# Mutating a nanobody against a PqqD family protein

The target was a PqqD family protein from Bacillales.

Target sequence: MEATIYKHDINFRVRNIANQKILLGNGEAFQLNETGYLIWESIDGTKDLKTILGIIMDSYESTEEVAKNDLINFINFLLEIKAIKEV

Starting nanobody, numbered sequentially along the chain: QVQLQESGGGLVQPGGSLRLSCAASGDISSLNRLGWYRQSPGKQRELVATILNGGVLFHVYSVKGRFTISRENAKNAWYLQMNSLKPEDTGVYYCHARDSSGEDSWGQGTQVTVSS

A model of the two together, with the target as the first chain:
Amino acid sequence: MEATIYKHDINFRVRNIANQKILLGNGEAFQLNETGYLIWESIDGTKDLKTILGIIMDSYESTEEVAKNDLINFINFLLEIKAIKEV
Amino acid sequence: QVQLQESGGGLVQPGGSLRLSCAASGDISSLNRLGWYRQSPGKQRELVATILNGGVLFHVYSVKGRFTISRENAKNAWYLQMNSLKPEDTGVYYCHARDSSGEDSWGQGTQVTVSS
């Protein structure tokens, strides 16, 4: 799991609309908070989940376990809506 | 298997506000996802908002940012604050949780009706 690399699906993008980060694709639109956007931007087809976890740990005041759980659960959501795919 | 119960639905005029609550039968700090879904007449159930345990949350984009999800671990509850309600927000709202095993739990639903 930690060595897996994901990339954005071509049909999804994030746009800055009225100072909000909006994930758009396949007829869906979701407003992401800052942490969700940081994860989205870290998914670039080159970083594995271990690397992404390191990046987001600077944003978390809680444990690495909590941050890892959030990362994995958000990745699973993005996979469910087909916003990302495994490289 | 957590049991979930919604409250706070009702009839409201356009522009009004409602706060939905979901009460869980157990500790929500161990749940992987907490969320709200809705089903409008003649449509499929759709995700409205999700909040994760640490810091990630997201909403289906409404043009005005009218809905906000929040949680209170100490009360084993989470909420949907719904402002500037429109008739198209009418539907049955379900709270949702996914546990650490990936199992989904749903509330029974609470009716929200926005009527001019």
């Amino acid at each position: 799991m930690e060595a897996t690399i994901y990339k954005h699906d071509i049909n999804f993008r994030v746009r800055n609309i009225a100072n909000q980060k909006i994930l758009l694709g396949n007829g869906e639109a979701f407003q992401l908070n800052e942490t969700g956007y940081l994860i989205w931007e870290s998914i670039d087809g080159t970083k594995d989940l271990k690397t992404i976890l390191g990046i987001i740990m600077d944003s978390y005041e809680s444990t690495e376990e909590v941050a890892k759980n959030d990362l994995i659960n958000f990745i699973n959501f993005l996979l469910e809506i087909k916003a990302i795919k495994e490289v | 298997q957590v049991q979930l119960q919604e409250s706070g639905g009702g009839l409201v005029q356009p522009g009004g506000s409602l706060r939905l609550s979901c009460a869980a039968s157990g500790d929500i700090s161990s749940l992987n996802r907490l969320g709200w879904y809705r089903q409008s007449p003649g449509k499929q159930r759709e995700l409205v908002a999700t909040i994760l345990n640490g810091g990630v949350l997201f909403h289906v984009y409404s043009v005005k940012g009218r809905f906000t999800i929040s949680r209170e671990n100490a009360k084993n509850a989470w909420y949907l604050q719904m402002n500037s309600l429109k008739p198209e927000d009418t539907g049955v709202y379900y709270c949702h949780a996914r546990d650490s095993s990936g199992e989904d739990s749903w509330g029974q639903g609470t009716q929200v009706t926005v009527s001019s």

Every structure and binding effect described here was inferred by computation, and none was measured.

## Step 1: Gly54→Arg

The first mutation put arginine in place of Gly54, in the binder's CDR2, whose backbone hydrogen-bonded to Asp70 on a target helix. It was predicted to weaken binding greatly.

The arginine only grazed the target's Asn69 and Asp70, and the nanobody shifted, pulling its Leu52 off target Asp70 and Asn73. No salt bridge formed, perhaps because the long side chain could not settle so close to the helix. The starting sequence remained the working design.

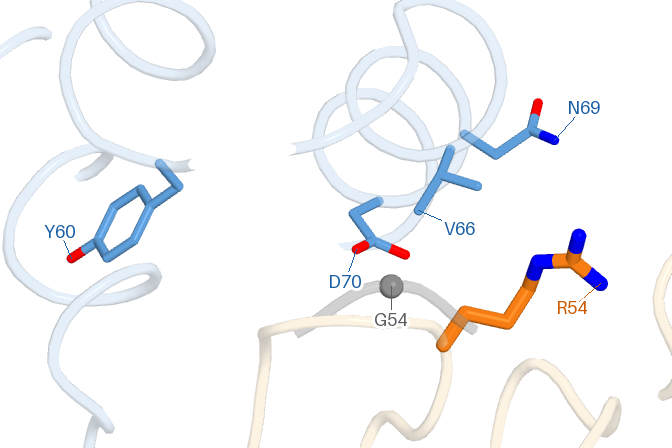
Gly54→Arg beside target Tyr60, Val66, Asn69 and Asp70, with the old side chain in gray, the new one in orange and target residues in blue. In every panel, a dashed line is a polar contact in that particular model; some don't hold up in repeat predictions, and the text doesn't count them.

## Step 2: Asn53→Leu

Next door, the binder's Asn53 also bonded to target Asp70 through its backbone. Changing it to leucine left predicted binding about the same.

Leucine kept that bond and lay against the target's Val66 and Asn69. The extra contacts brought no evident benefit, and the mutation was not carried forward.

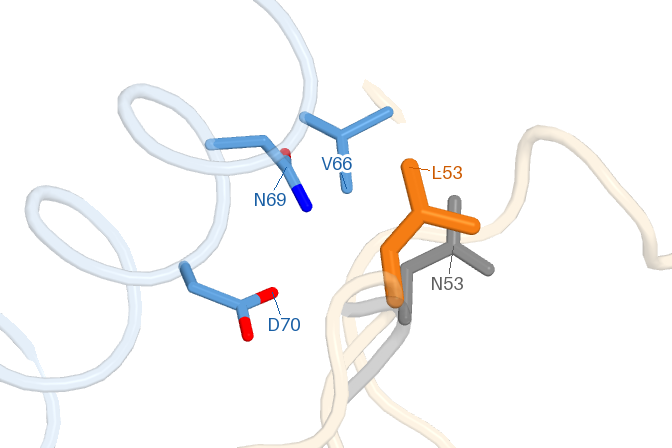
Asn53→Leu with target Val66, Asn69 and Asp70.

## Step 3: Leu52→Arg

Leu52 of CDR2 rested against the target's Asp70, Asn73 and Phe74. With arginine there, binding was predicted to weaken sharply.

The variant could not be placed reliably on the target, so there were no new contacts to read. A charged group was probably a poor substitute for a hydrocarbon side chain beside an aromatic ring.

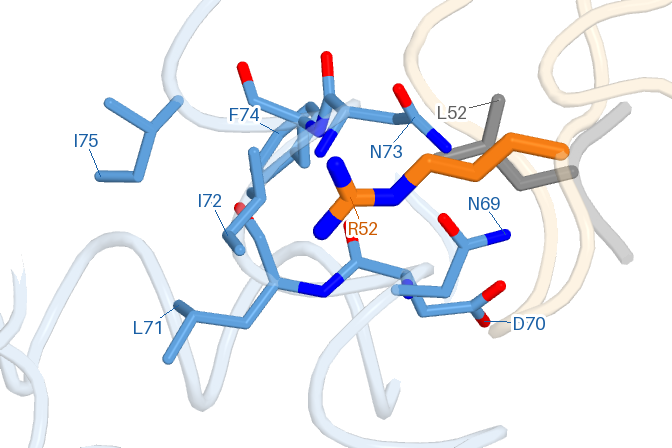
Leu52→Arg laid onto the earlier design's pose, with target residues Asn69 through Ile75.

## Step 4: Leu52→Pro

The same leucine, with its contacts to target Asp70, Asn73 and Phe74, was then changed to proline. The prediction was a severe weakening of binding.

No dependable arrangement of the complex emerged. Proline has a shorter reach and restricts the backbone, so it may have cost both the packing and the shape of the loop.

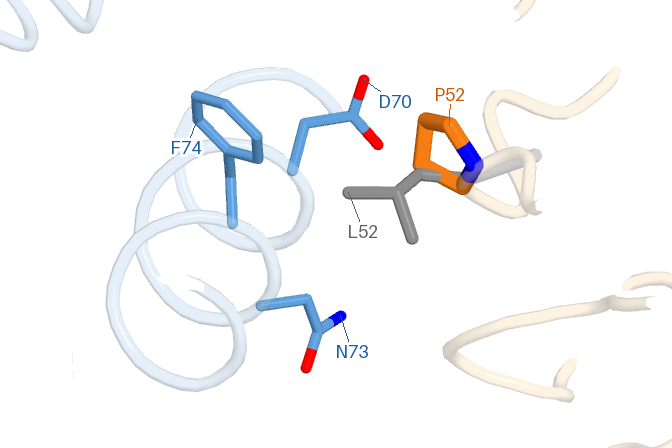
Leu52→Pro laid onto the earlier design's pose, with target Asp70, Asn73 and Phe74.

## Step 5: His59→Leu

Further along CDR2, His59 paired backbone to backbone with Gln31 in a target strand. Leucine at this position was predicted to weaken binding.

It touched target Phe30, but the backbone pairing was gone and the nanobody moved, separating its Leu47 from target Phe77. Leucine has the same backbone atoms as histidine, so the side chain presumably affected how the two strands lined up.

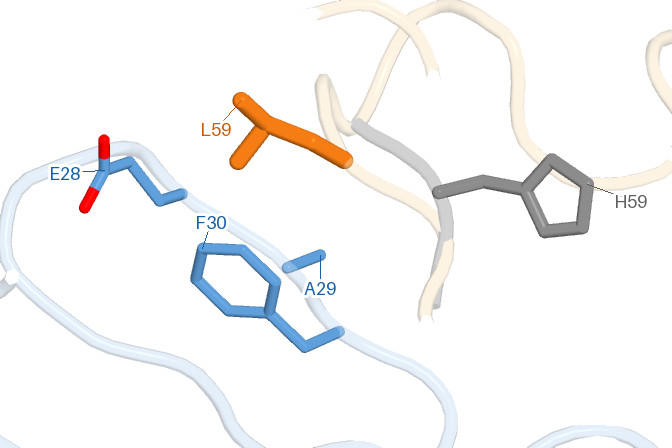
His59→Leu with target Glu28, Ala29 and Phe30, the old binder laid onto the new pose.

## Step 6: Phe58→Ile

The binder's Phe58 sat in a hydrophobic patch formed by target Leu32, Phe74 and Phe77. Binding was predicted to weaken when isoleucine took its place.

Isoleucine kept both phenylalanine contacts and reached target Phe30, but lost Leu32. The backbone bonds from binder Asn53 and Gly54 to target Asp70 also disappeared. A side chain that branches next to the backbone may have fitted the patch differently and disturbed the loop.

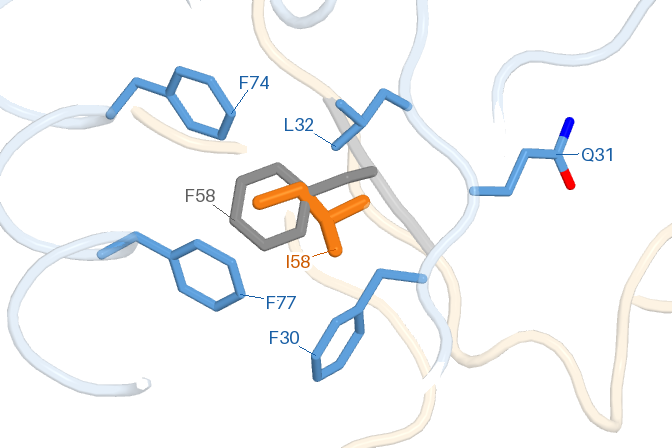
Phe58→Ile with target Phe30, Gln31, Leu32, Phe74 and Phe77.

## Step 7: Leu57→His

Leu57 of CDR2 lay against Asn33 in a target loop and held it through backbone hydrogen bonds. Replacing it with histidine was predicted to strengthen binding.

Histidine preserved those contacts and added a side-chain hydrogen bond to Asn33, whose amide probably suited a polar partner. This variant became the working design.

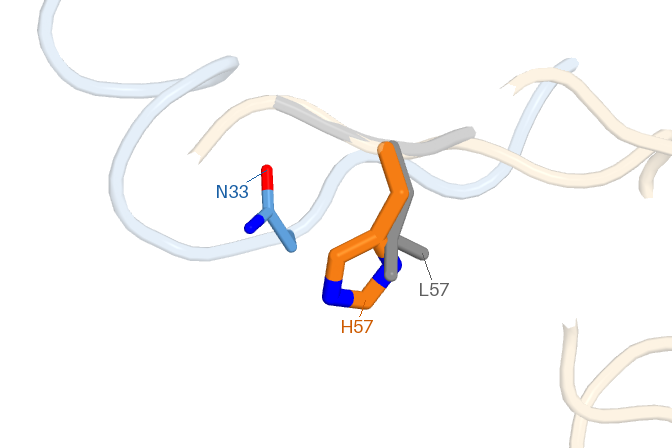
Leu57→His with target Asn33.

## Step 8: Ser29→Phe, Gly54→Ser and Gly55→Thr

This step put phenylalanine at Ser29 in CDR1, serine at Gly54 and threonine at Gly55. Ser29 had no lasting contact with the target, while both glycine backbones bonded to target Asp70, and Gly55 also to Asn33. Together, the mutations were predicted to weaken binding greatly.

Phe29 found no steady partner, Ser54 hydrogen-bonded to Asp70, and Thr55 touched target Thr35. The glycines' backbone bonds were lost as the nanobody shifted, which may explain the result, though no single mutation could be blamed.

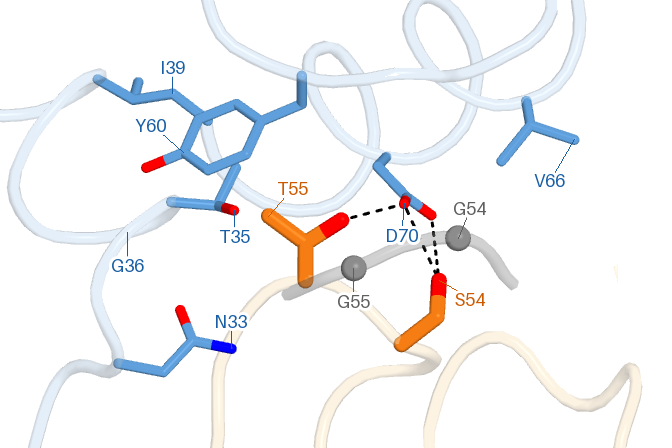
Gly55→Thr and Gly54→Ser with target residues including Asn33, Thr35 and Asp70.

## Step 9: Gly54→Ser

Serine alone now replaced the binder's Gly54, a backbone partner of target Asp70. A large weakening of binding was predicted.

The complex had no trustworthy geometry, so contacts could not explain the loss. Glycine adopts backbone angles that are costly for other residues, and with these neighbors the loop may have needed that freedom.

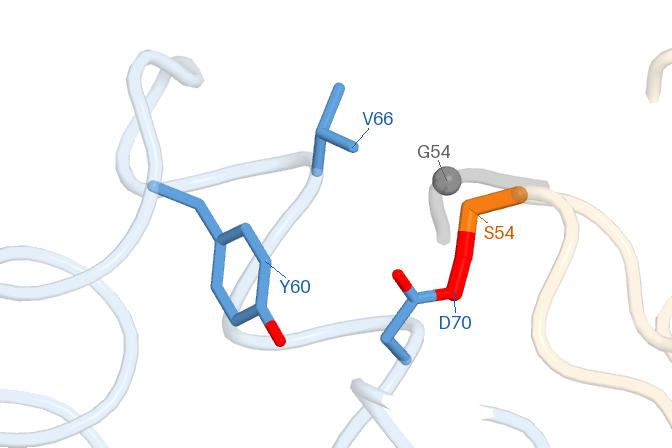
Gly54→Ser with target Tyr60, Val66 and Asp70.

## Step 10: Gly54→Arg, Gly55→Ser and His57→Ile

Between them, the binder's Gly54, Gly55 and His57 hydrogen-bonded to target Asp70 and Asn33. Changing them to arginine, serine and isoleucine, respectively, was predicted to weaken binding severely.

Arg54 and Ser55 merely brushed Asp70, and Ile57 scarcely reached Asn33. The loop's polar network seemed to have come apart. Arginine had already been harmful alone, but the share of each mutation here was unknown.

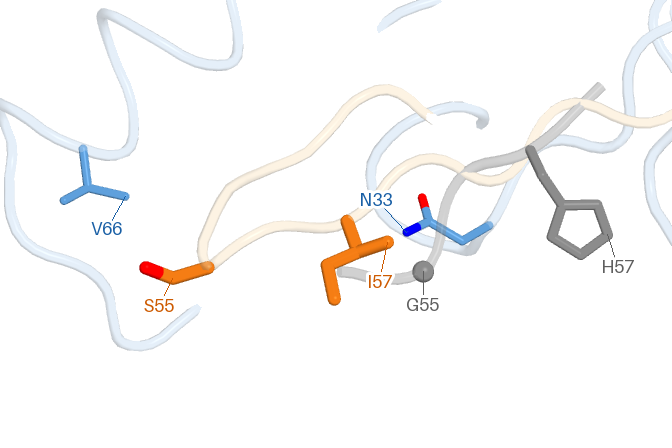
Gly55→Ser and His57→Ile with target Asn33 and Val66, the old binder laid onto the new pose.

## Step 11: Asn53→Gly

This mutation removed the side chain of the binder's Asn53, whose backbone bonded to target Asp70. Predicted binding became far weaker.

The glycine made only glancing contact with target Asp70 and Asn73. The nanobody moved, its Leu52 left both residues, and its Gly54 lost the bond to Asp70. Three consecutive glycines may have made the loop too flexible.

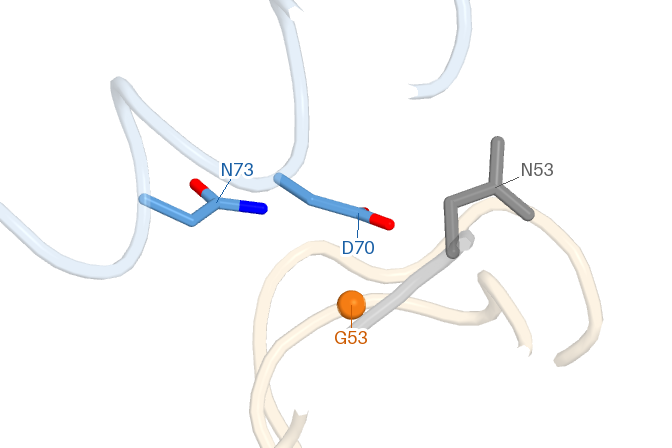
Asn53→Gly with target Asp70 and Asn73.

## Step 12: Leu52→Pro

Proline was tried at Leu52 again, now in the binder carrying His57, replacing the side chain that met target Asp70, Asn73 and Phe74. It was predicted to weaken binding drastically.

As before, no credible placement was found. Histidine evidently could not make up for what proline disrupted.

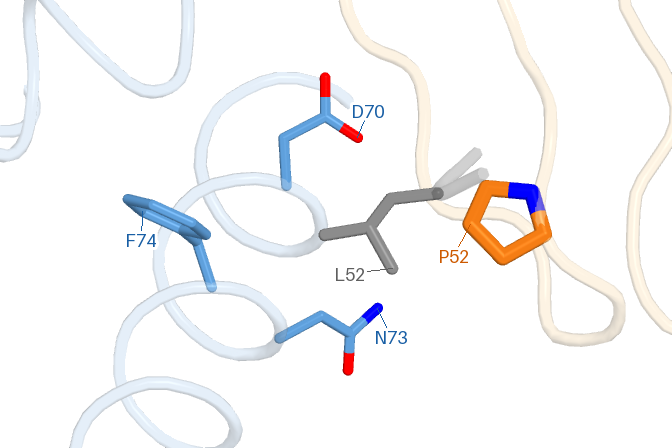
Leu52→Pro with target Asp70, Asn73 and Phe74.

## Step 13: Gly55→Asp

The backbone of the binder's Gly55 bridged target Asn33 and Asp70. An aspartate here was predicted to weaken binding by a wide margin.

It made no persistent contact, and binder residues 52 to 54 lost their hold on Asp70 as well. Repulsion between the two carboxylates was a likely cause.

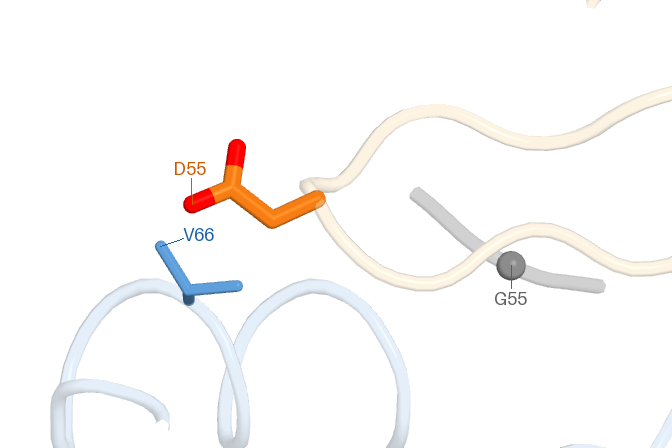
Gly55→Asp with target Val66, the old binder laid onto the new pose.

## Step 14: Asn53→Asp, Gly55→Val and Phe58→Tyr

Aspartate and valine replaced the binder's Asn53 and Gly55, both backbone partners of target Asp70, while tyrosine replaced Phe58 against target Leu32, Phe74 and Phe77. The combination was predicted to weaken binding greatly.

Its position on the target was too uncertain to interpret. A negative charge near Asp70 or a hydroxyl in the hydrophobic patch could have contributed, but the mutations were not separated.

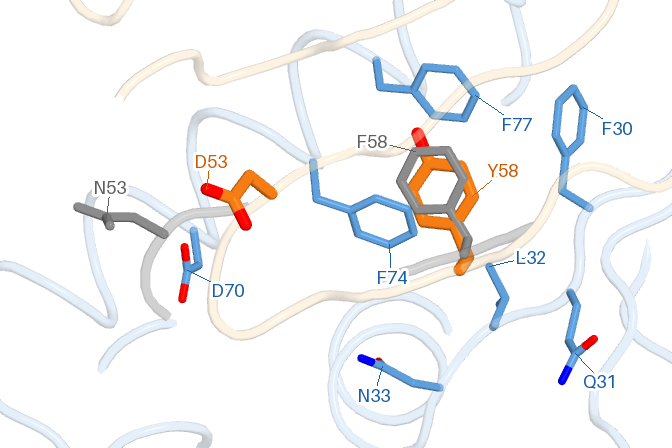
Phe58→Tyr and Asn53→Asp with target residues including Leu32, Asp70, Phe74 and Phe77.

## Step 15: Asn53→Gly, Gly54→Ser and Phe58→Leu

Here the binder's Asn53 and Gly54, both bonded to target Asp70, became glycine and serine. Phe58, lying against target Leu32, Phe74 and Phe77, became leucine. This set was predicted to strengthen binding.

Gly53 hardly touched the target, but Ser54 bonded to Asp70 through both backbone and side chain. Leu58 kept the hydrophobic contacts and added target Phe30. Binder Leu52 traded Asp70 for Phe77, and backbone bonds from binder Asn32 and Val56 were lost.

Asn53→Gly and Gly54→Ser had each been very damaging alone. Together they moved a glycine along by one position, perhaps preserving the loop's turn, although leucine could also have supplied the gain. All three joined His57 in the working design.

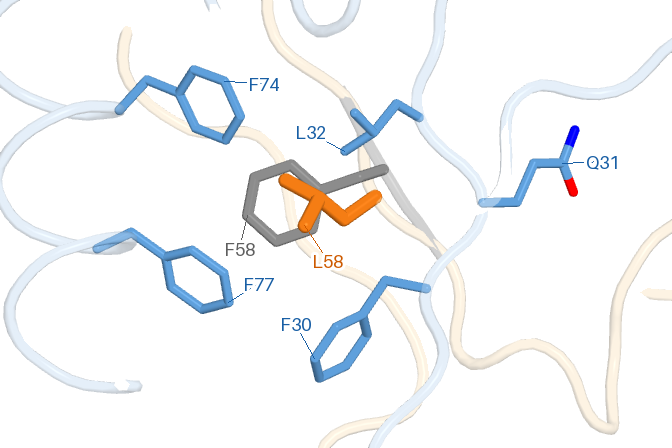
Phe58→Leu with target Phe30, Gln31, Leu32, Phe74 and Phe77.

## Step 16: Gly55→Trp, Leu58→Met and Arg98→Met

Tryptophan replaced the binder's Gly55, which bridged target Asn33 and Asp70. Methionine replaced both Leu58, in the hydrophobic patch, and Arg98 of CDR3, which formed a salt bridge with target Glu80. Binding was predicted to weaken sharply.

Trp55 kept the backbone bonds and leaned on Asp70, and Met58 touched the same residues as leucine. Met98 had no stable contact. The missing salt bridge was the most visible suspect, though its effect was not isolated.

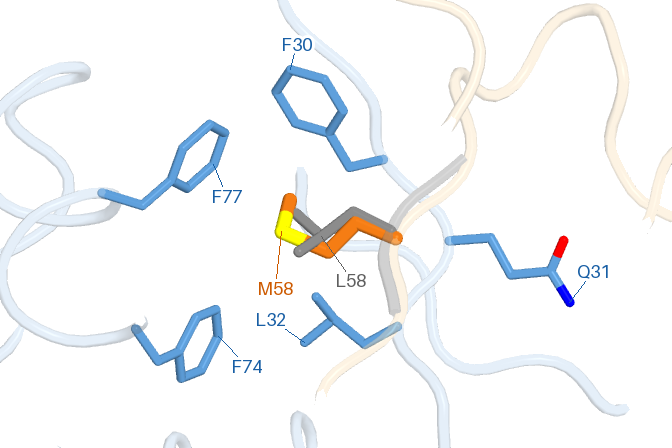
Leu58→Met with target Phe30, Gln31, Leu32, Phe74 and Phe77.

## Step 17: Arg33→Pro

In CDR1, the binder's Arg33 lay against target Phe77 and made its own salt bridge with Glu80. Mutation to proline was predicted to weaken binding severely.

No reliable bound structure resulted. Proline offered neither arginine's charge nor its reach, and it may also have distorted the backbone.

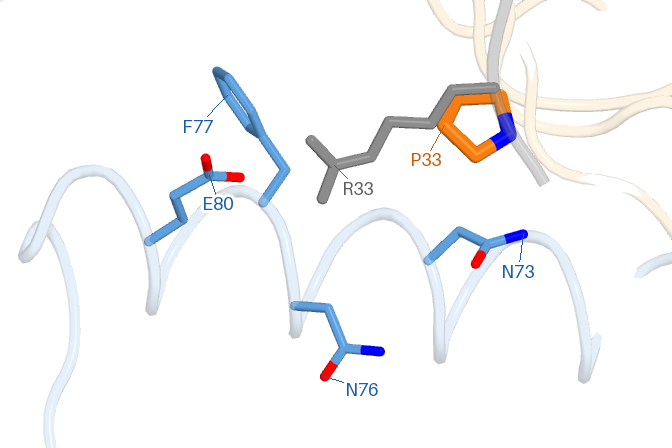
Arg33→Pro with target Asn73, Asn76, Phe77 and Glu80.

## Step 18: Gly55→Thr

Threonine alone replaced the binder's Gly55, whose backbone still bonded to target Asn33 and Asp70. The mutation was predicted to strengthen binding.

Thr55 retained those bonds, added a backbone bond to target Thr35, and nestled against Asp70. Its hydroxyl also bonded to Thr35 and Asp70, probably helping to tie the loop to both helices. The same mutation had been part of the unfavorable set in step 8, so its value may have depended on the surrounding residues. It entered the working design.

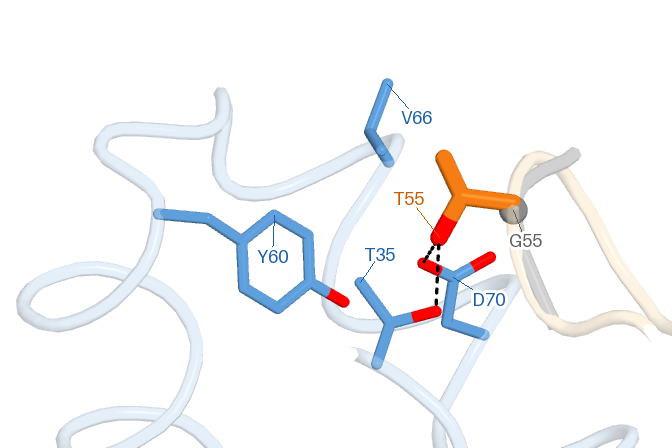
Gly55→Thr with target Thr35, Tyr60, Val66 and Asp70.

## Asn53→Gly, Gly54→Ser, Gly55→Thr, Leu57→His and Phe58→Leu together

The best design carried these five CDR2 mutations. It was predicted to bind far more strongly than the starting nanobody, and its interface was modelled with confidence.

Final sequence: QVQLQESGGGLVQPGGSLRLSCAASGDISSLNRLGWYRQSPGKQRELVATILGSTVHLHVYSVKGRFTISRENAKNAWYLQMNSLKPEDTGVYYCHARDSSGEDSWGQGTQVTVSS

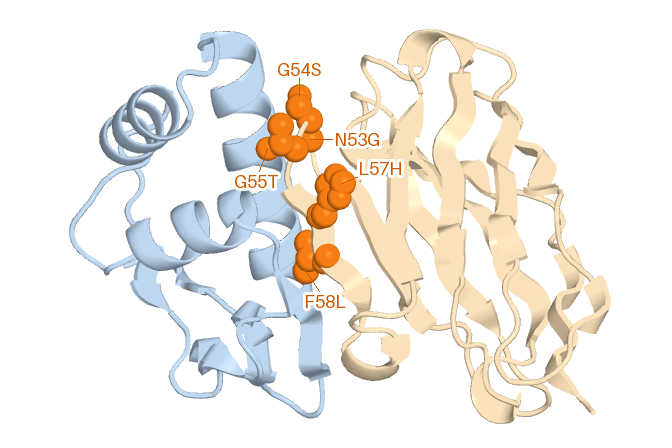
The whole final complex, with the target in pale blue, the binder in pale orange and the side chains that differ from the start as orange spheres.

## What this target wanted from a binder

The predictions favored an interface built around CDR2. Leucines at binder positions 52 and 58, with Val56 and framework Leu47, covered the target's Phe30, Leu32, Phe74 and Phe77. The backbones of binder His57, His59 and Tyr61 paired with target Asn33, Gln31 and Ala29, and histidine was preferred to leucine at both 57 and 59. Binder Arg33 and Arg98 supplied positive charge to target Glu80, and the variants lacking either fared much worse.

Near target Asp70, the predictions favored small, uncharged residues: glycine, serine and threonine at binder positions 53 to 55, offering backbone and hydroxyl hydrogen bonds. They supported introducing Gly53 and Ser54 only as a set with Leu58. They argued against arginine or proline at 52, arginine at 54, aspartate at 55, isoleucine at 58 and proline at 33.